A binder at this site faces a mixed chemical problem. The target, a Roadblock/LAMTOR2 domain-containing protein from the Terrabacteria group, presents nonpolar helix and loop surfaces beside acidic side chains. Covering the first sheds water favorably, while burying the second is costly without polar partners.

Target sequence: MERLATIIKGLKERAAASAALLTSADGLVLEAVDDTGLDMESLAAYAASSVMVSERMGEMTEFGAPETVVVFYRGHSLVISPLGPVVVVLVGADRTPAGALRMHLRRTAAELAGAVQDELQPPVTAGGLKADAPSPNGHKTTPSVKPA

Starting antibody Fv: VH: DVQLQESGPSLVKPSQTLSLTCSVTGDSVILGIWSWIRKFPGNRLEYMGFVNILGFTRYNPSLKSRISITRDTSKNQYYLDLNSVTTEDTATYYCANGLTHYWGQGTLVTVSA VL: DIVLTQSPATLSVTPGNSVSLSCRASQSISKHLHWYQQKSHESPRLLIKYASTLMSGIPSRFSGSGSGTDFTLSINSVETEDFGMYFCQQRLQYPLTFGGGTKLEIK

All structures and binding effects here are computed predictions, and none has been measured. Numbering runs sequentially along each chain.

At the start, heavy-chain CDR-H2 covers target Y46, S49, M52 and V53, while the light chain meets target L28, V29 and L30. Heavy-chain R58 forms a salt bridge with target D26, and light-chain R91 with target E41. Each trial mutates the incumbent, the best design so far.

## Trial 1

Heavy-chain L99R with light-chain H34N ranks worse. L99, in CDR-H3, rests against target E41, which H34, in CDR-L1, only grazes. Arginine might seem a natural partner for that acid, but the variant cannot be placed reliably, so its contacts offer no explanation.

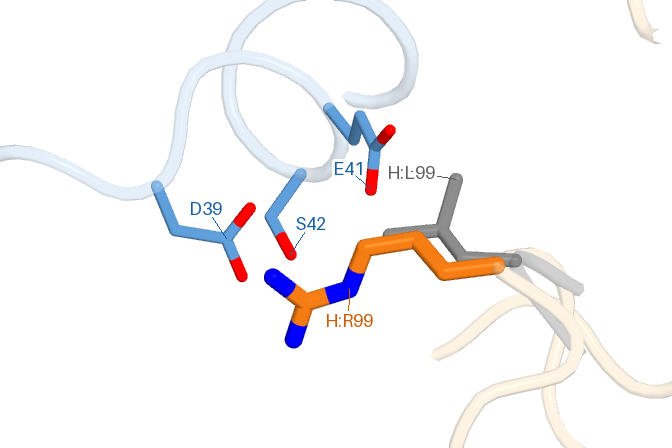
Heavy-chain L99R, overlaid on the earlier pose near target D39, E41 and S42, with the old side chain gray, the new one orange and target residues blue. In every panel, a dashed line is a polar contact in that particular model; some don't hold up in repeat predictions, and the text doesn't count them.

## Trial 2

Heavy-chain I33Y, in CDR-H1, ranks better and becomes the incumbent. Like isoleucine, tyrosine lies against target A45, and the pose shifts. A broad ring may cover the surface around a small alanine more fully, though the contacts alone do not establish this.

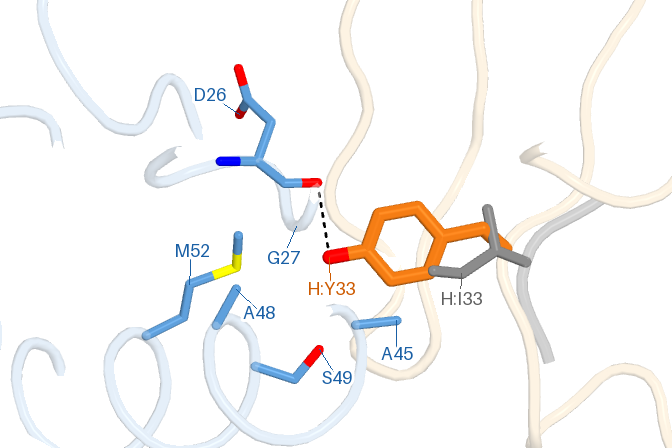
Heavy-chain I33Y beside target D26, A45 and S49.

## Trial 3

With heavy-chain Y33G and light-chain Y94W, the design is far less likely to bind, by the model. Glycine removes the ring covering target A45, while tryptophan enlarges a CDR-L3 residue lying against target D26 and L28. No dependable pose emerges, and either mutation could be responsible.

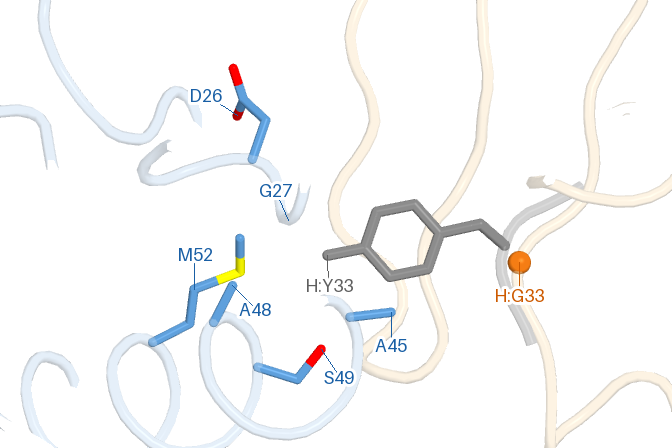
Heavy-chain Y33G, overlaid on the earlier pose near target D26, A45 and S49.

## Trial 4

Heavy-chain F50V, in CDR-H2, ranks about the same, so the incumbent stays. The ring touches target D26 in the incumbent, whereas valine makes no lasting contact. Heavy-chain R58 also loses its packing against D26 as the pose moves, suggesting that this packing contributes little.

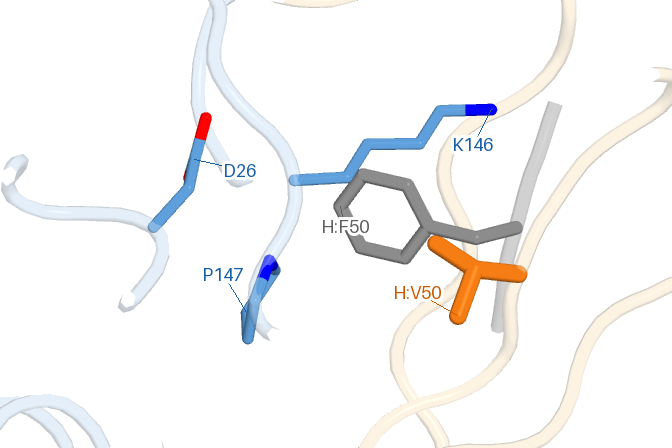
Heavy-chain F50V with target D26, K146 and P147.

## Trial 5

Light-chain Y50V, in CDR-L2, ranks worse. Tyrosine both lies against target E41 and hydrogen-bonds to it, and the valine variant has no trustworthy pose. Valine lacks the ring and the hydroxyl, so either loss might matter.

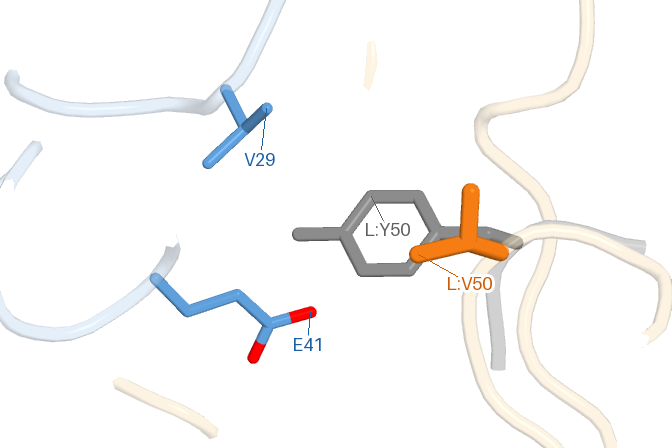
Light-chain Y50V near target V29 and E41.

## Trial 6

Heavy-chain G55A and F56Y, both in CDR-H2, leave the ranking essentially unchanged and are not kept. Position 55 stays clear of the target. Tyrosine retains phenylalanine's contact with target M52 but not with R56, and heavy-chain L31 and I53 lose their interactions with target Y46.

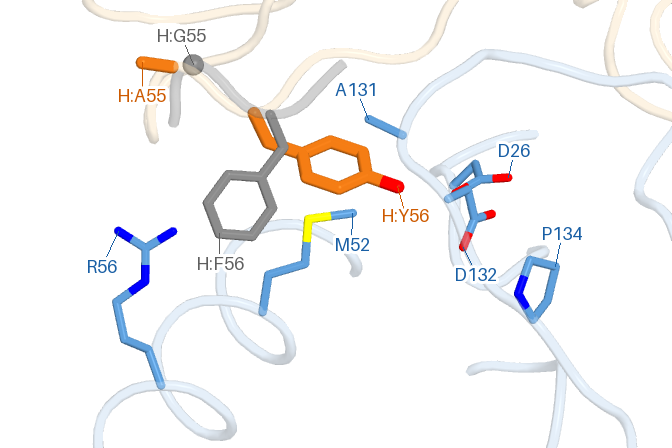
Heavy-chain G55A and F56Y near target M52, R56 and A131.

## Trial 7

Heavy-chain G98E, in CDR-H3, is more likely to bind, by the model, and is carried forward. Neither residue holds a contact with the target. In the shifted pose, however, heavy-chain L99 reaches target A45 and heavy-chain H101 hydrogen-bonds to target E41, while heavy-chain L31 gives up its backbone bond to target Y46. Replacing a flexible glycine may help by repositioning its neighbors.

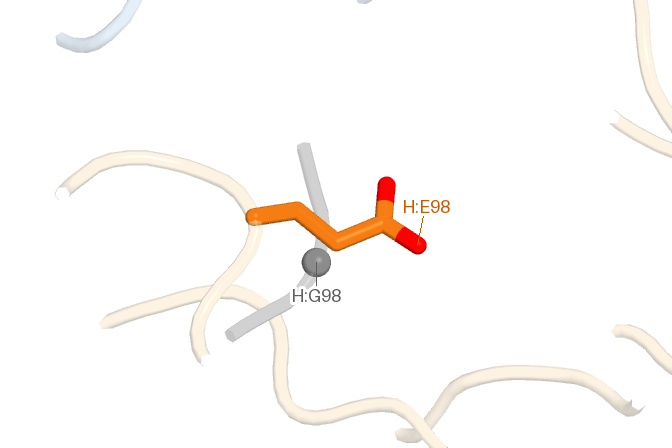
Heavy-chain G98E, with no target residue close enough to draw.

## Trial 8

Heavy-chain I53Y, in CDR-H2, ranks level with the incumbent and is set aside. Both side chains cover target Y46 and S49. Heavy-chain Y33 trades the incumbent's hydrogen bond to the target D26 backbone for one to target S49. Heavy-chain F56 gains target L129 while heavy-chain L54 leaves target M52, so gains and losses may cancel.

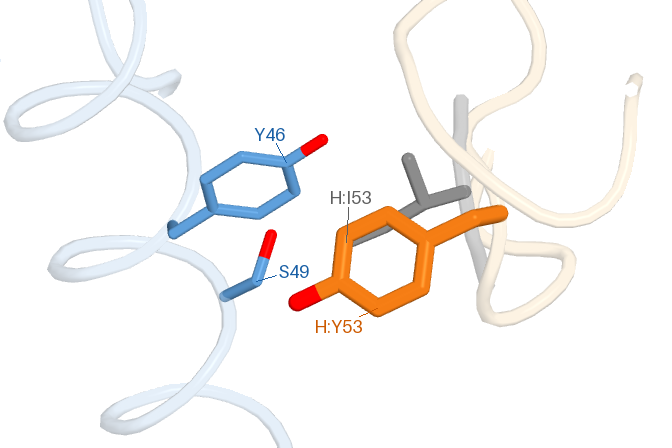
Heavy-chain I53Y beside target Y46 and S49.

## Trial 9

Heavy-chain L99Y with light-chain H32F ranks far worse, and its pose is uncertain. Tyrosine adds bulk where leucine meets target A45. In CDR-L1, phenylalanine cannot reproduce histidine's hydrogen bonding to the backbone of target V29 and L30. Crowding or lost polar pairing could each explain the drop.

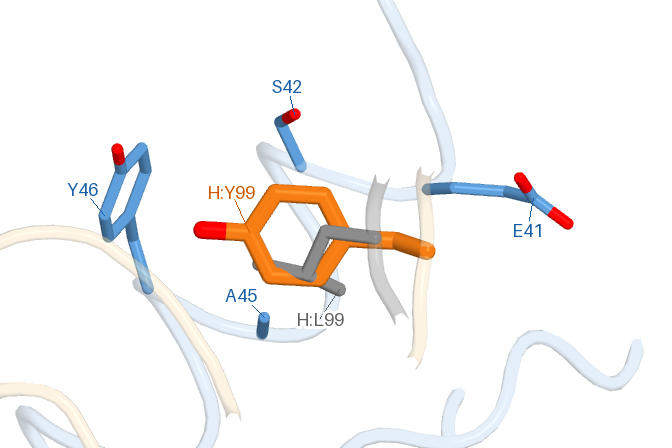
Heavy-chain L99Y near target E41, A45 and Y46.

## Trial 10

Combining heavy-chain Y33T and light-chain Y50I makes binding far less likely, by the model. Y33 spans target D26 and A45, and Y50 spans target V29 and E41, each also forming a hydrogen bond. Shorter, branched side chains probably cannot match that reach, but no reliable pose is available to confirm it.

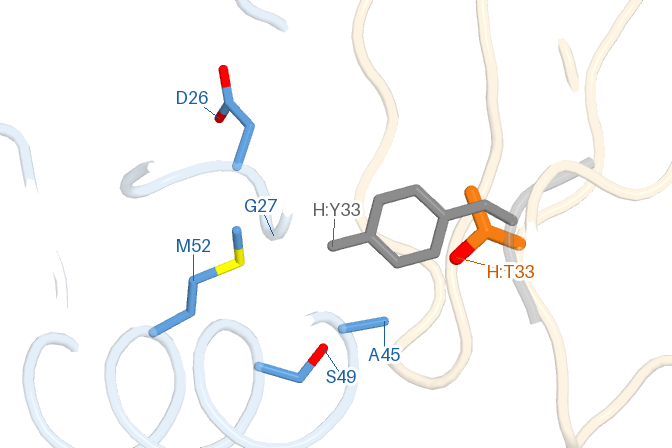
Heavy-chain Y33T near target D26, A45 and S49.

## Trial 11

Light-chain L96F, in CDR-L3, ranks far worse. Phenylalanine still touches target L28, but the pose shifts and light-chain Y94 loses target D26 and L28. New hydrogen bonds from heavy-chain L31 and Y33 to the target do not compensate. The larger side chain seems to displace its neighbor.

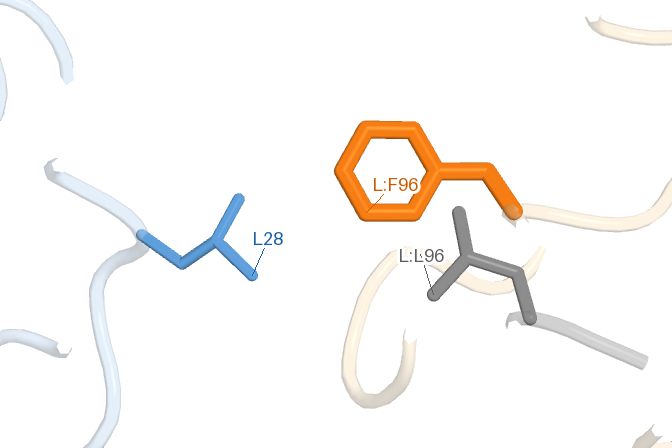
Light-chain L96F beside target L28.

## Trial 12

Light-chain Y50F with Y94R ranks better, and both mutations enter the incumbent. Arginine preserves the packing against target D26 and L28 and adds a salt bridge to D26, a plausible source of the gain, although neither mutation is tested alone.

F50 still covers target V29 and E41 without a hydroxyl, and light-chain H34 now hydrogen-bonds to E41. Alongside the valine and isoleucine results, this suggests that the ring matters more than the hydroxyl at light-chain position 50.

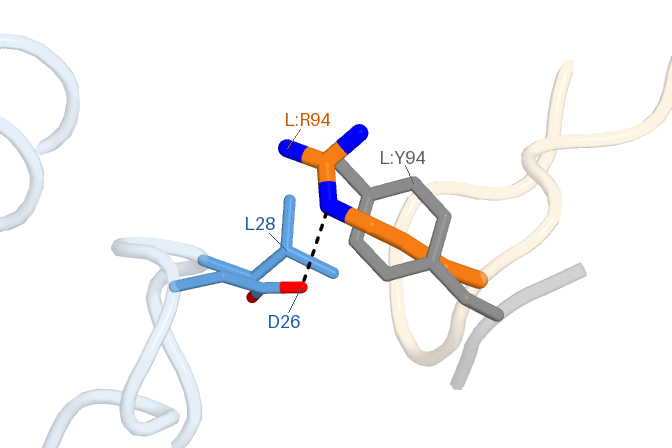
Light-chain Y94R beside target D26 and L28.

## Trial 13

Heavy-chain N52I and F56K, in CDR-H2, together make binding more likely, by the model, and are kept. Asparagine only brushes target S49 and M52, whereas isoleucine settles against M52 and L129. Lysine retains M52, loses target V145 and brings its charge near the similarly charged target R56.

Heavy-chain F50, I53 and L54 also gain packing, against target L129, M52 and R56 respectively. Better nonpolar coverage may outweigh the repulsion, so the lysine itself need not be helping.

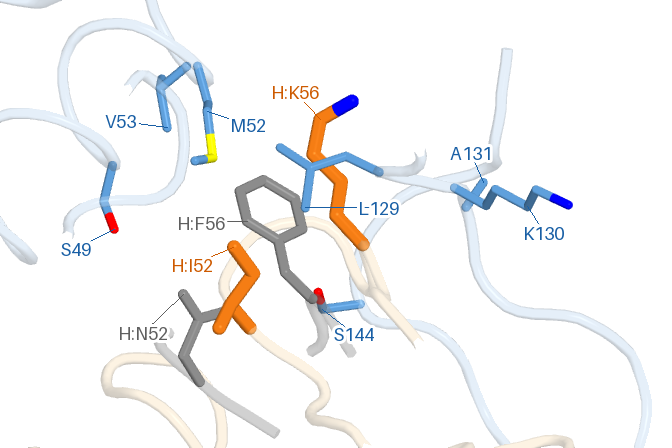
Heavy-chain N52I and F56K near target S49, M52 and L129.

## Trial 14

Heavy-chain G32I with Y33F, both in CDR-H1, ranks worse. Isoleucine covers target A45 and Y46, where glycine scarcely reaches Y46. Phenylalanine keeps A45 but loses target D26, including the backbone hydrogen bond, and heavy-chain I53 and L54 slip off target M52. Since trial 8 tolerates exchanging that bond, the wider rearrangement may share the blame.

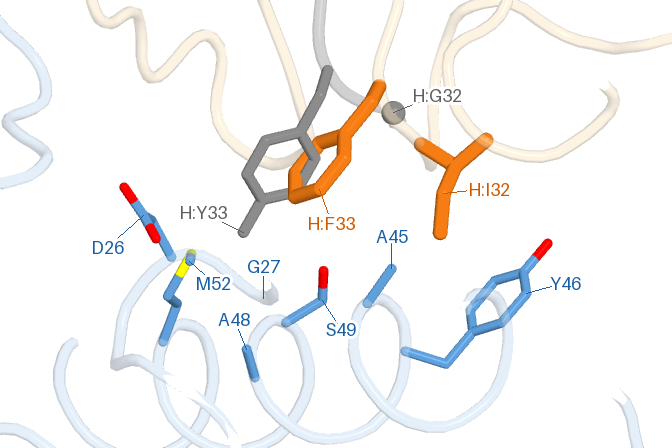
Heavy-chain G32I and Y33F near target D26, A45 and Y46.

## Trial 15

The pair heavy-chain K56N and L99F is less likely to bind, by the model. Asparagine removes the like-charge pairing and reaches target K130 and the A131 backbone, but it leaves target M52, as does heavy-chain L54. Phenylalanine keeps target A45 and exchanges Y46 for G27 and E41. Uncovering M52 may cost more than these new contacts return.

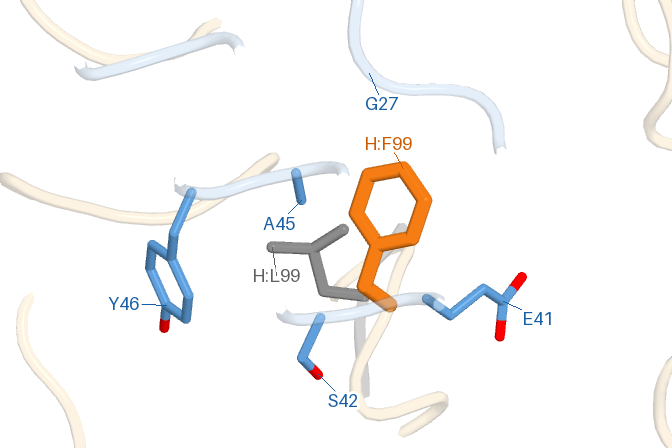
Heavy-chain L99F near target G27, E41 and A45.

## What this target wants

The best design is the incumbent from trial 13, which ranks far better than the start and has a confidently predicted interface. It carries heavy-chain I33Y, N52I, F56K and G98E, and light-chain Y50F and Y94R.

Final sequence: VH: DVQLQESGPSLVKPSQTLSLTCSVTGDSVILGYWSWIRKFPGNRLEYMGFVIILGKTRYNPSLKSRISITRDTSKNQYYLDLNSVTTEDTATYYCANELTHYWGQGTLVTVSA VL: DIVLTQSPATLSVTPGNSVSLSCRASQSISKHLHWYQQKSHESPRLLIKFASTLMSGIPSRFSGSGSGTDFTLSINSVETEDFGMYFCQQRLQRPLTFGGGTKLEIK

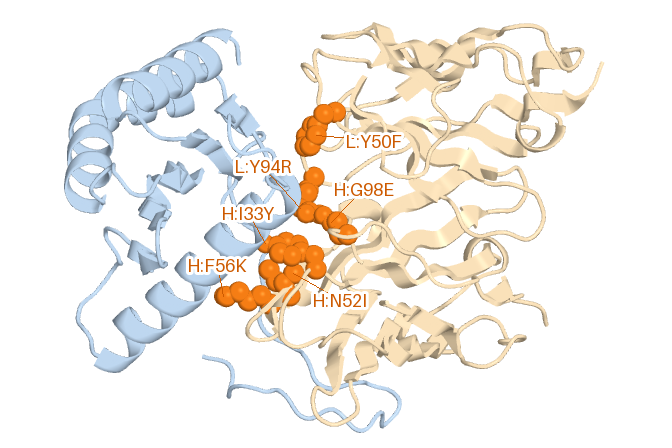
The final complex, with the target pale blue, the binder pale orange and side chains that differ from the start as orange spheres.

The predictions favor basic and polar partners for the target's acids: heavy-chain R58 and light-chain R94 at D26, and light-chain H34, K49 and R91 with heavy-chain H101 around E41. They favor nonpolar coverage of target M52 by heavy-chain I52, I53 and L54, tyrosine at heavy-chain 33 between target D26 and A45, and an aromatic ring at light-chain 50. Glutamate at heavy-chain 98 appears to help indirectly.

They disfavor shrinking either of those rings or enlarging light-chain L96 against target L28. Heavy-chain L99 and light-chain H32, which bonds to the target backbone, also seem best retained, though their replacements appear only in pairs. Extra bulk is a poor bargain here when it displaces existing contacts.